The target is an Hpt domain-containing protein from Desulfobulbus sp.

Target sequence: MKGQTYRQTIRDHLASAYLLTEEKIDAVLPAFLDTLLAHMLRLEKNLADNDLEQLAKSGHVLKGALLNLGLHELADMAHAIEQCCATPATVPELPQQVSRLRTEIASFTRQAPRRTKQR

Starting antibody Fv, numbered sequentially along each chain: VH: EVQLVESGGGVVQPGRSLRLSCAASGFELRFYHMHWVRQAPGKGPEWVAVIYTTGRYKHSADSVKGRFTISRDNSFNTLYLQMNSLGPEDTAVYYCAREEFLYAEGILVTLLDFWGQGTLVTVSS VL: QSVLTQPPSVSGAPGQRVTISCTGSSSKIGGGNSFHWYQQLPGRAPKLLIFDNNKRPSGVPDRFSGSKSGTSASLAITGLQTEDEAYYYCQSYLFFFLEVVFGGGTKVTVL

Modelled complex:
Amino acid sequence: MKGQTYRQTIRDHLASAYLLTEEKIDAVLPAFLDTLLAHMLRLEKNLADNDLEQLAKSGHVLKGALLNLGLHELADMAHAIEQCCATPATVPELPQQVSRLRTEIASFTRQAPRRTKQR
Amino acid sequence: EVQLVESGGGVVQPGRSLRLSCAASGFELRFYHMHWVRQAPGKGPEWVAVIYTTGRYKHSADSVKGRFTISRDNSFNTLYLQMNSLGPEDTAVYYCAREEFLYAEGILVTLLDFWGQGTLVTVSS
Amino acid sequence: QSVLTQPPSVSGAPGQRVTISCTGSSSKIGGGNSFHWYQQLPGRAPKLLIFDNNKRPSGVPDRFSGSKSGTSASLAITGLQTEDEAYYYCQSYLFFFLEVVFGGGTKVTVL
């Protein structure tokens, strides 16, 4: 349910903001989702490495990728992660914030649409 | 240090197949989209194909579609290009290249930030 | 019709300024597209020289600069040196077509 809502938000954004047809959206959406997942994986690696400078940079890039897809609420979560990197007192919140963002992104990226072969 | 090393080039007759490899070091391949780019003698680069991080999605130039297949093995940090039905027009130096993403000017921008040294493929009778 | 068109060659004496144009087809290059530039020394792979229109990677001298105007880009080399003799390629990314396109290249000759 929530992942379907995110996917529809992306489709509406690509159609209205970039004037893409449904055919073009279908052709490019899997690539955009794979790119978003790549940014999420890099964010998680930087957290695991305790590299705050790279974590902030990867959070900034992830925010941009989310904005390009029209996912403003998720972009706000990526922005909060970026701000936590700049604010020493909030650094202990980073694991939970990254985990929350991953959960939301996973809800619409872990299942790629594929034509099911019948018969 | 980021390095990309291509191998598998050589001289082959028209109609034959060849498989190129690209060994990556200094970074984990699984975090990056990867490309093949070729350059015929005396000409500029020509994009050949891209494969996305998981290997699930890939896209190739019309000039090679149906004949070339890009693939990756993230556990061995290696990129591949299977080239079938080779003709003289496929003679080129083949490079693998890493794609990097930047957020700039309100747009997500992509670039090929590191290239290997290339491997020469010659298709000749 | 090339999507990105560059002059085949430019030349200059040491110390001079040269510029290389990269003219994009307005039907295929959007006004928001970024341009990158690569330097290719003889016998070597292309190396990133300028990215995102006007940014230099670490290690690239500030005598190299780039600019963009609409669907076209320009690379400038000031204080031309003999080691700058190379081929220079512009590149754009066709975001909505998921394709990378290169210019045909410009040979810079140092007289």
């Amino acid at each position: 349910m929530k992942g379907q809502t995110y996917r529809q938000t992306i489709r509406d954004h690509l159609a209205s903001a970039y004037l893409l047809t449904e055919e073009k959206i279908d052709a490019v959406l899997p690539a955009f989702l794979d790119t978003l997942l790549a940014h999420m994986l890099r964010l998680e690696k930087n957290l695991a490495d305790n590299d705050l400078e790279q974590l902030a940079k990867s959070g900034h890039v992830l925010k941009g990728a989310l904005l390009n897809l029209g996912l403003h609420e998720l972009a706000d979560m990526a922005h909060a992660i970026e701000q936590c990197c700049a604010t020493p007192a909030t650094v202990p919140e980073l694991p939970q914030q990254v985990s929350r963002l991953r959960t939301e992104i996973a809800s619409f990226t872990r299942q790629a649409p594929r034509r099911t072969k019948q018969r | 240090e980021v390095q990309l090393v291509e191998s598998g080039g050589g001289v082959v007759q028209p109609g034959r197949s060849l498989r190129l490899s690209c060994a990556a070091s200094g970074f984990e391949l699984r975090f990056y989209h990867m490309h093949w780019v070729r350059q015929a003698p005396g000409k500029g680069p020509e994009w050949v194909a891209v494969i996305y991080t998981t290997g699930r999605y890939k896209h190739s130039a019309d000039s090679v579609k149906g004949r070339f297949t890009i693939s990756r093995d993230n556990s061995f940090n290696t990129l591949y290009l299977q080239m079938n039905s080779l003709g003289p027009e496929d003679t080129a130096v083949y490079y693998c290249a890493r794609e990097e993403f930047l957020y700039a000017e309100g747009i997500l921008v992509t670039l090929l930030d590191f290239w290997g040294q290339g491997t020469l493929v010659t298709v000749s009778s | 019709q090339s999507v990105l068109t560059q002059p085949p060659s430019v030349s200059g004496a040491p110390g001079q300024r040269v510029t290389i144009s990269c003219t994009g087809s307005s039907s295929k290059i959007g006004g928001g597209n970024s341009f990158h530039w690569y330097q290719q020394l003889p016998g070597r792979a292309p190396k990133l020289l300028i990215f995102d229109n006007n940014k230099r990677p670490s290690g690239v001298p500030d005598r190299f600069s780039g600019s963009k105007s609409g669907t076209s880009a320009s690379l400038a080399i000031t204080g031309l040196q003999t080691e700058d003799e190379a081929y220079y390629y512009c590149q754009s990314y066709l975001f909505f077509f998921l394709e990378v396109v290169f210019g045909g290249g410009t040979k810079v000759t140092v007289l």

Every structure and every effect described here is computed, not measured.

We begin with heavy E100L, in CDR-H3, and it comes out behind the starting design in the prediction. The edit trades a negatively charged side chain for a hydrophobic one. Neither design settles into a reliable position on the target, so contacts cannot explain the difference. The start remains the running best.

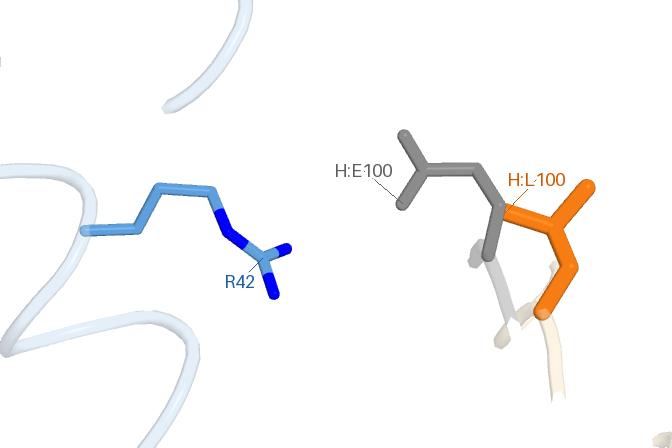
Heavy E100L is shown with the old side chain in gray, the new one in orange and target R42 in blue. Each close-up shows one of several predicted models, with close polar atoms joined by dashes; the text follows the consensus of the predictions, so the two can differ.

Round two combines heavy E100Q + heavy L108N, both in CDR-H3, and the prediction puts the pair behind as well. Glutamine keeps roughly the shape of glutamate without its charge, while asparagine makes a hydrophobic position polar. The placement is again uncertain, and we cannot divide the loss between the edits. Neither is kept.

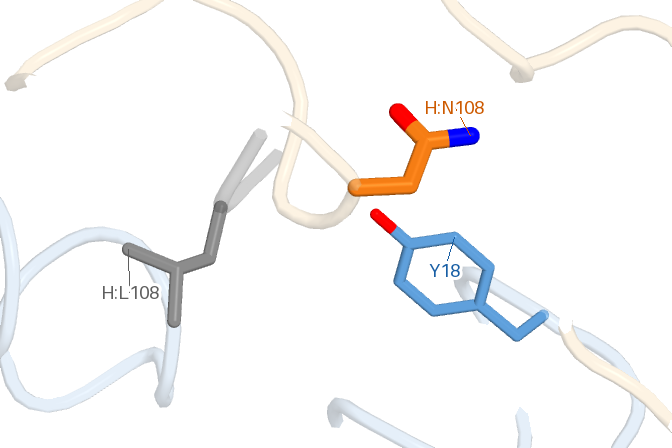
Heavy L108N appears with target Y18, with the old binder laid onto the new pose.

In round three, light F97Y, in CDR-L3, comes out about level with the running best. The edit adds a hydroxyl to the ring, and the resulting tyrosine only grazes target K24. So marginal a contact may offer little to gain, and we keep the phenylalanine.

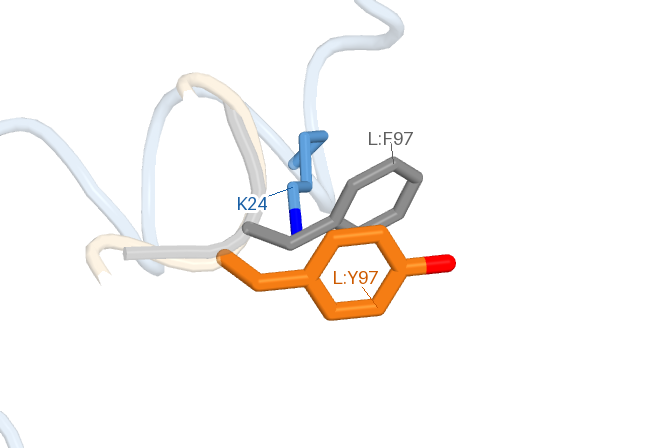
Light F97Y is drawn with target K24.

Round four tries heavy E100S, which falls behind in the prediction. There is still no dependable complex to inspect. But a hydrophobic replacement and a small polar one have now each lost ground alone, and an amide has done so as part of a pair. All remove the negative charge, which suggests that the charge is useful. Heavy E100 stays.

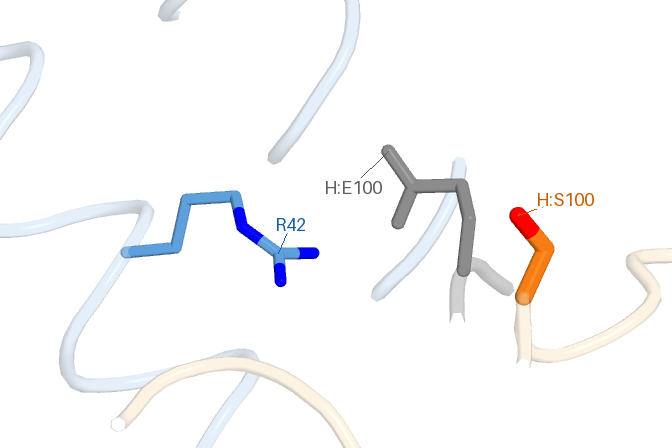
This view shows heavy E100S and target R42.

Round five moves one residue along CDR-H3 to heavy F101N, and the design comes out far ahead in the prediction. The antibody now takes up a defined position, with heavy N101 resting against T35 on a target helix. A compact amide plausibly suits this partly polar surface better than a bulky ring, although we have no trustworthy view of the phenylalanine for comparison. This becomes the running best.

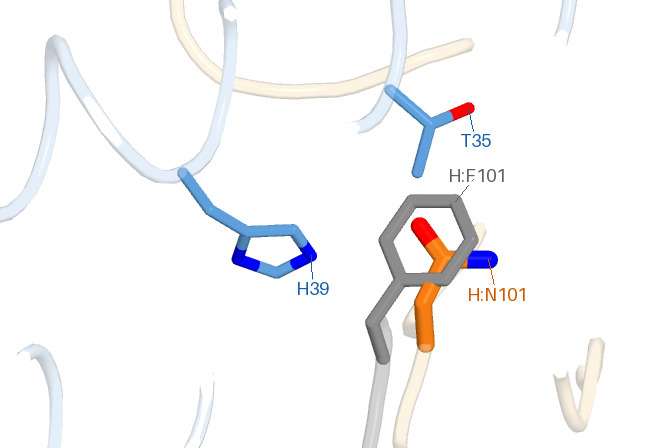
Heavy F101N is shown with target T35 and H39.

With light F96D, in CDR-L3, round six lands far behind the running best. Light F96 lies against target L20, in a loop, and K24, in a helix, and also has a backbone hydrogen bond to K24. With aspartate, the complex is no longer reliably placed. You might expect an acid to do well near a lysine, but this patch seems to need a nonpolar partner for the leucine and the lysine's carbon chain. We keep light F96.

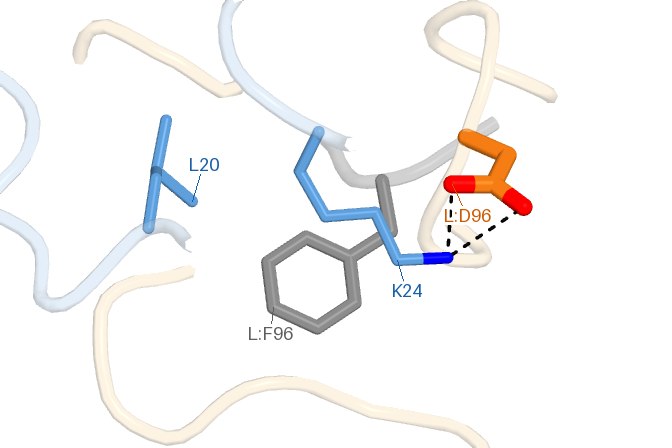
Light F96D appears alongside target L20 and K24.

Round seven pairs heavy R56A + heavy N101S, in CDR-H2 and CDR-H3, and comes out far behind in the prediction. Heavy R56 has no consistent partner at this stage, and the alanine just brushes target D34. The serine gives up asparagine's contact with target T35 for glancing ones with H39, R42 and V61.

Elsewhere, heavy E28 loses a salt bridge to target K45, heavy H33 leaves target D34, and heavy Y57 slides from target P30 to A31. Serine may be too short for its site, but the paired edits prevent us from blaming it alone. Both are dropped.

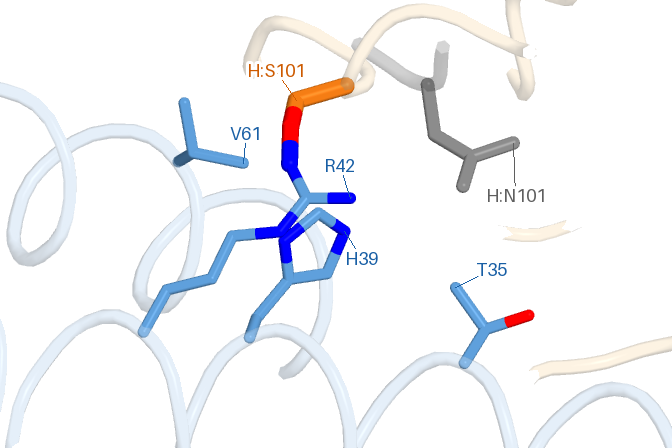
Heavy N101S is drawn with target T35, H39, R42 and V61.

In round eight, heavy Y57F, in CDR-H2, comes out ahead in the prediction. The tyrosine sits against target P30 and D34, whereas the phenylalanine sits against A31. Removing the hydroxyl may let the ring settle more comfortably on this small nonpolar side chain.

The effects spread: heavy H33 moves from target D34 to T35, heavy N101 meets target H39, and heavy Y103 meets target H60. Meanwhile, backbone hydrogen bonds disappear between heavy F31 and target R42, and between heavy T53 and target D34. The gain may therefore reflect the wider adjustment. Heavy Y57F joins heavy F101N in the running best.

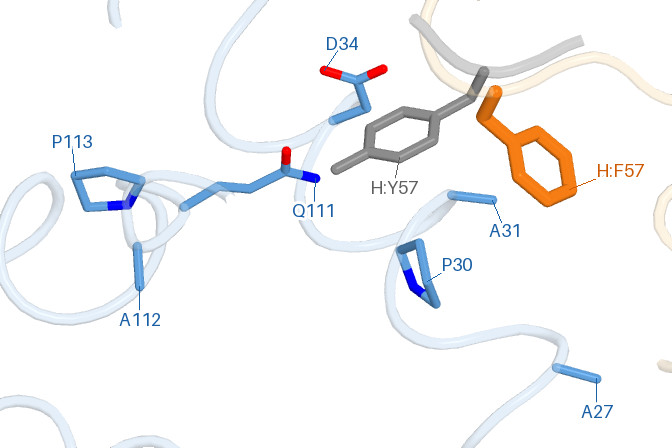
Heavy Y57F is shown with target residues including A27, P30, A31 and D34.

Round nine brings heavy F31Y + heavy T53V, in CDR-H1 and CDR-H2, and the prediction places it ahead of the running best. The tyrosine covers target L41, R42 and K45, just as the phenylalanine does. Valine, similar to threonine in shape but nonpolar, retains the contact with target A38 and adds D34.

Heavy H33 shifts its packing from target T35 back to D34, heavy T54 also closes against D34, and heavy F57 picks up target P30. A snugger fit along this helix is a reasonable explanation, though neither edit is tested alone. Both carry forward.

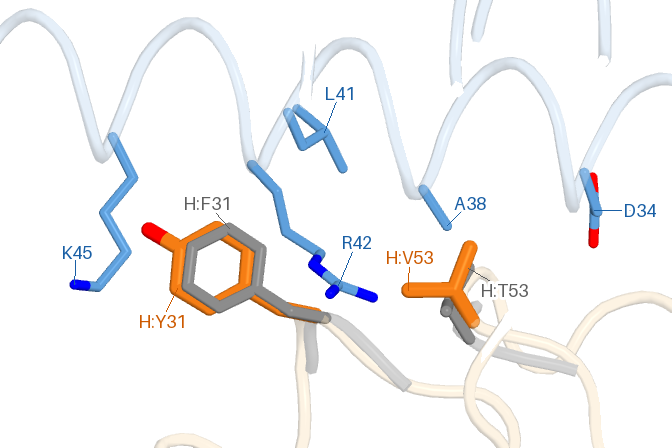
Heavy F31Y + heavy T53V appear with target D34, A38, L41, R42 and K45.

For round ten we have heavy Y52E + heavy L108I, in CDR-H2 and CDR-H3, a pair that ends up far behind in the prediction. In the running best, heavy Y52 lies across target A31 and D34, and heavy L108 touches target A65. The variant has no well-defined placement. Replacing a ring with an acid next to target D34 could both remove packing and introduce repulsion, but isoleucine's different branching could also disturb CDR-H3. We cannot separate the two, and keep neither.

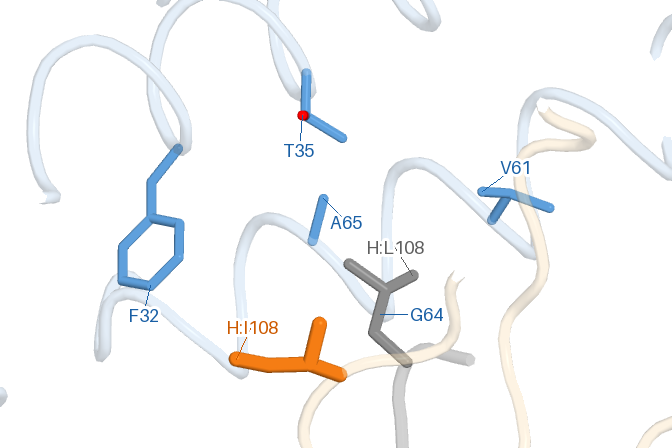
Heavy L108I is shown with target F32, T35, V61, G64 and A65, with the variant laid onto the earlier design's pose.

Round eleven, heavy R56Y + heavy N101Q, comes out roughly even with the running best. By now heavy R56 forms a salt bridge with target D34, and the tyrosine exchanges that for contact with target R110. Heavy N101 now both touches target H39 and hydrogen bonds to it, and glutamine preserves the hydrogen bond. Heavy F57 loses target P30. Either amide may therefore serve at heavy 101, and the salt bridge may be dispensable, although the edits could also be offsetting each other. The running best is unchanged.

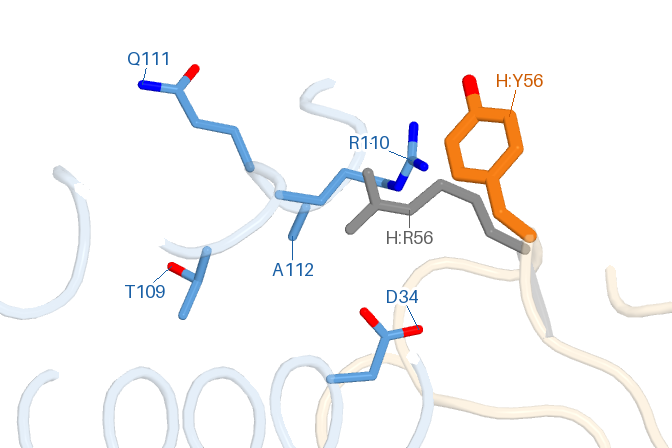
Heavy R56Y is drawn with target D34 and the stretch from T109 to A112.

Heavy N101T, in round twelve, comes out behind in the prediction. Threonine fits against target H39 and V61 but lacks asparagine's hydrogen bond to H39. Heavy L108 gains target G64 and N68, while heavy F57 loses target P30 and heavy Y103 loses target L67. Being small and polar is apparently not enough, perhaps because the hydrogen bond needs the reach of an amide. Asparagine stays.

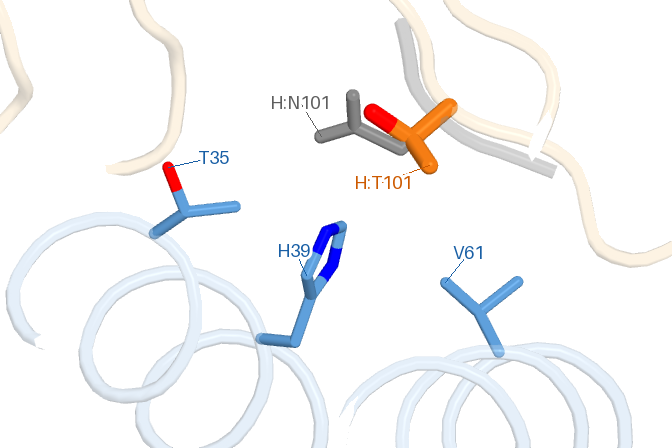
This close-up shows heavy N101T with target T35, H39 and V61.

Round thirteen tests heavy F57R, and the prediction is about a tie. Phenylalanine covers target P30 and A31. Arginine holds on to P30 and makes a salt bridge with target D34, but it also brings its positive charge near target R114. At the same time, heavy T54 loses both its hydrogen bond and its packing with target D34. The gains and costs seem to cancel, and we stay with heavy F57.

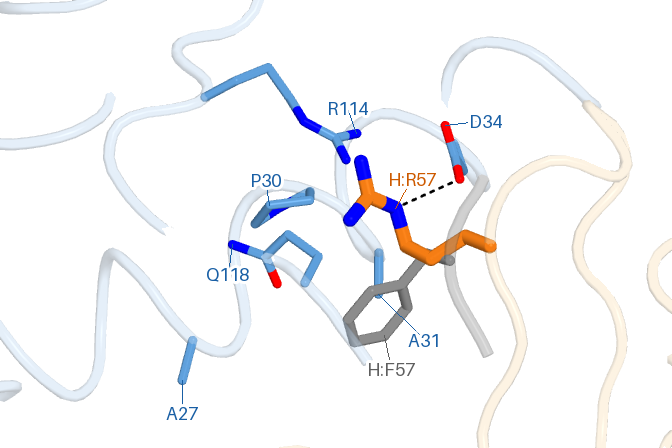
Heavy F57R appears with target residues including P30, A31, D34 and R114.

In round fourteen, heavy H33W, in CDR-H1, leaves the design far behind in the prediction. Histidine leans on target D34 and hydrogen bonds to T35. Tryptophan also bonds to T35, and presses against both it and target F32, but the whole antibody shifts. Heavy Y31 comes away from target L41 and K45, and heavy Y52 from target D34, while heavy I107 reaches target Y18. The larger ring probably makes room for itself at its neighbours' expense. We keep the histidine.

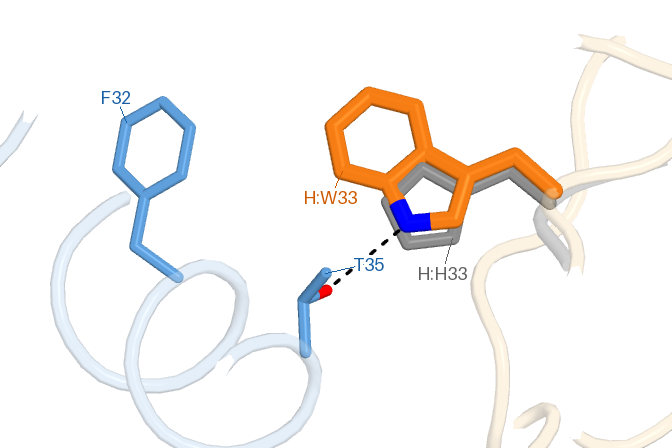
Heavy H33W is shown with target F32 and T35, with the old binder laid onto the new pose.

Round fifteen is heavy N101Y, which comes out far behind the running best. Tyrosine lies against target T35 and H39 without the hydrogen bond to H39, and a backbone hydrogen bond gained between heavy Y31 and target R42 does not make up the difference. Taken with the original phenylalanine, this suggests that an aromatic ring suits the site poorly, even with a hydroxyl on it. Heavy N101 remains.

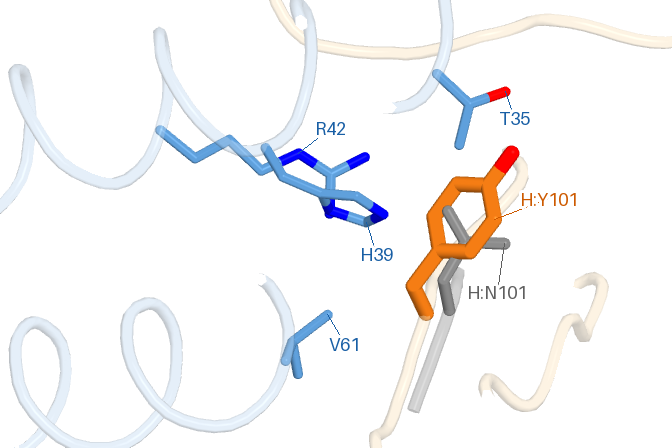
Heavy N101Y is drawn alongside target T35, H39, R42 and V61.

In round sixteen, light F96M comes out neither clearly ahead nor behind in the prediction. Phenylalanine at this point contacts target Y18, L20 and F32. Methionine retains only L20 of these, along with the backbone hydrogen bond to target K24. Set beside the earlier aspartate, this suggests that hydrophobic character matters more here than the ring itself. The edit is not carried forward.

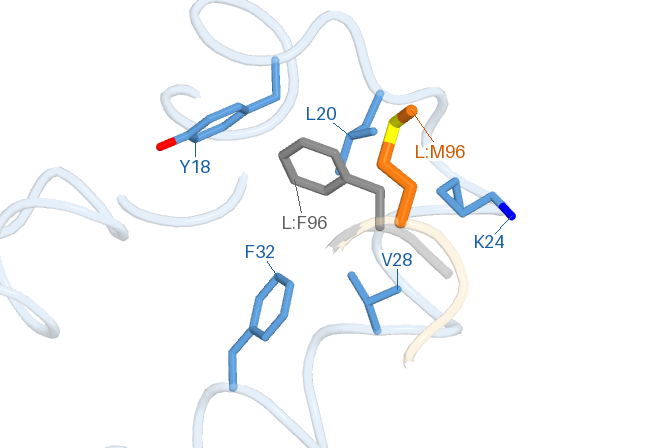
Light F96M appears with target Y18, L20, K24, V28 and F32.

The best design overall is the one from round nine, carrying heavy F31Y + heavy T53V + heavy Y57F + heavy F101N. It comes out far ahead of the start in the prediction, with a confidently modelled interface.

Final sequence: VH: EVQLVESGGGVVQPGRSLRLSCAASGFELRYYHMHWVRQAPGKGPEWVAVIYVTGRFKHSADSVKGRFTISRDNSFNTLYLQMNSLGPEDTAVYYCAREENLYAEGILVTLLDFWGQGTLVTVSS VL: QSVLTQPPSVSGAPGQRVTISCTGSSSKIGGGNSFHWYQQLPGRAPKLLIFDNNKRPSGVPDRFSGSKSGTSASLAITGLQTEDEAYYYCQSYLFFFLEVVFGGGTKVTVL

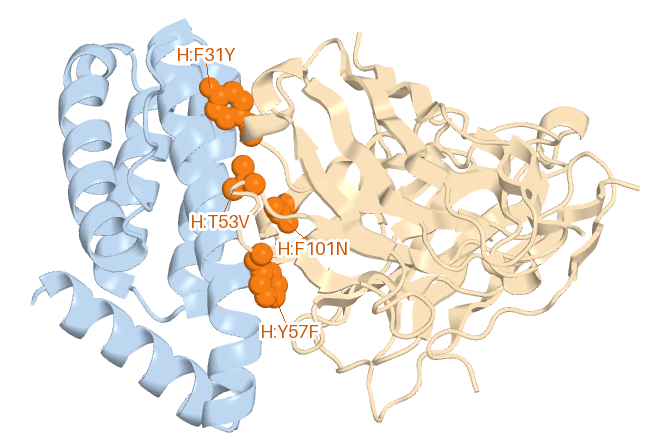
The whole final complex is shown with the target in pale blue, the binder in pale orange and the side chains that differ from the start as orange spheres.

So what does this target want from a binder? In CDR-H3, the predictions favor an amide at heavy 101 that can hydrogen bond to target H39: asparagine, or possibly glutamine. They also favor glutamate at heavy 100, whose salt bridge to target R42 in the final complex offers a likely reason for the early losses. Heavy Y103 and L108 cover the target surface between H60 and L67, though neither is tested alone.

Along the target helix from P30 to K45, the predictions favor close packing: phenylalanine over tyrosine at heavy 57, with arginine about equal to phenylalanine, and tyrosine at heavy 31 together with valine at heavy 53. Heavy H33 hydrogen bonds to target T35, while heavy Y52, T54 and R56 gather around target D34. On the light chain, position 96 does best with a sizeable hydrophobic side chain facing target L20.

The predictions disfavor removing the charge at heavy 100, placing a ring or a short hydroxyl side chain at heavy 101, enlarging heavy 33 to tryptophan, and putting an acid at light 96 or, less certainly, at heavy 52.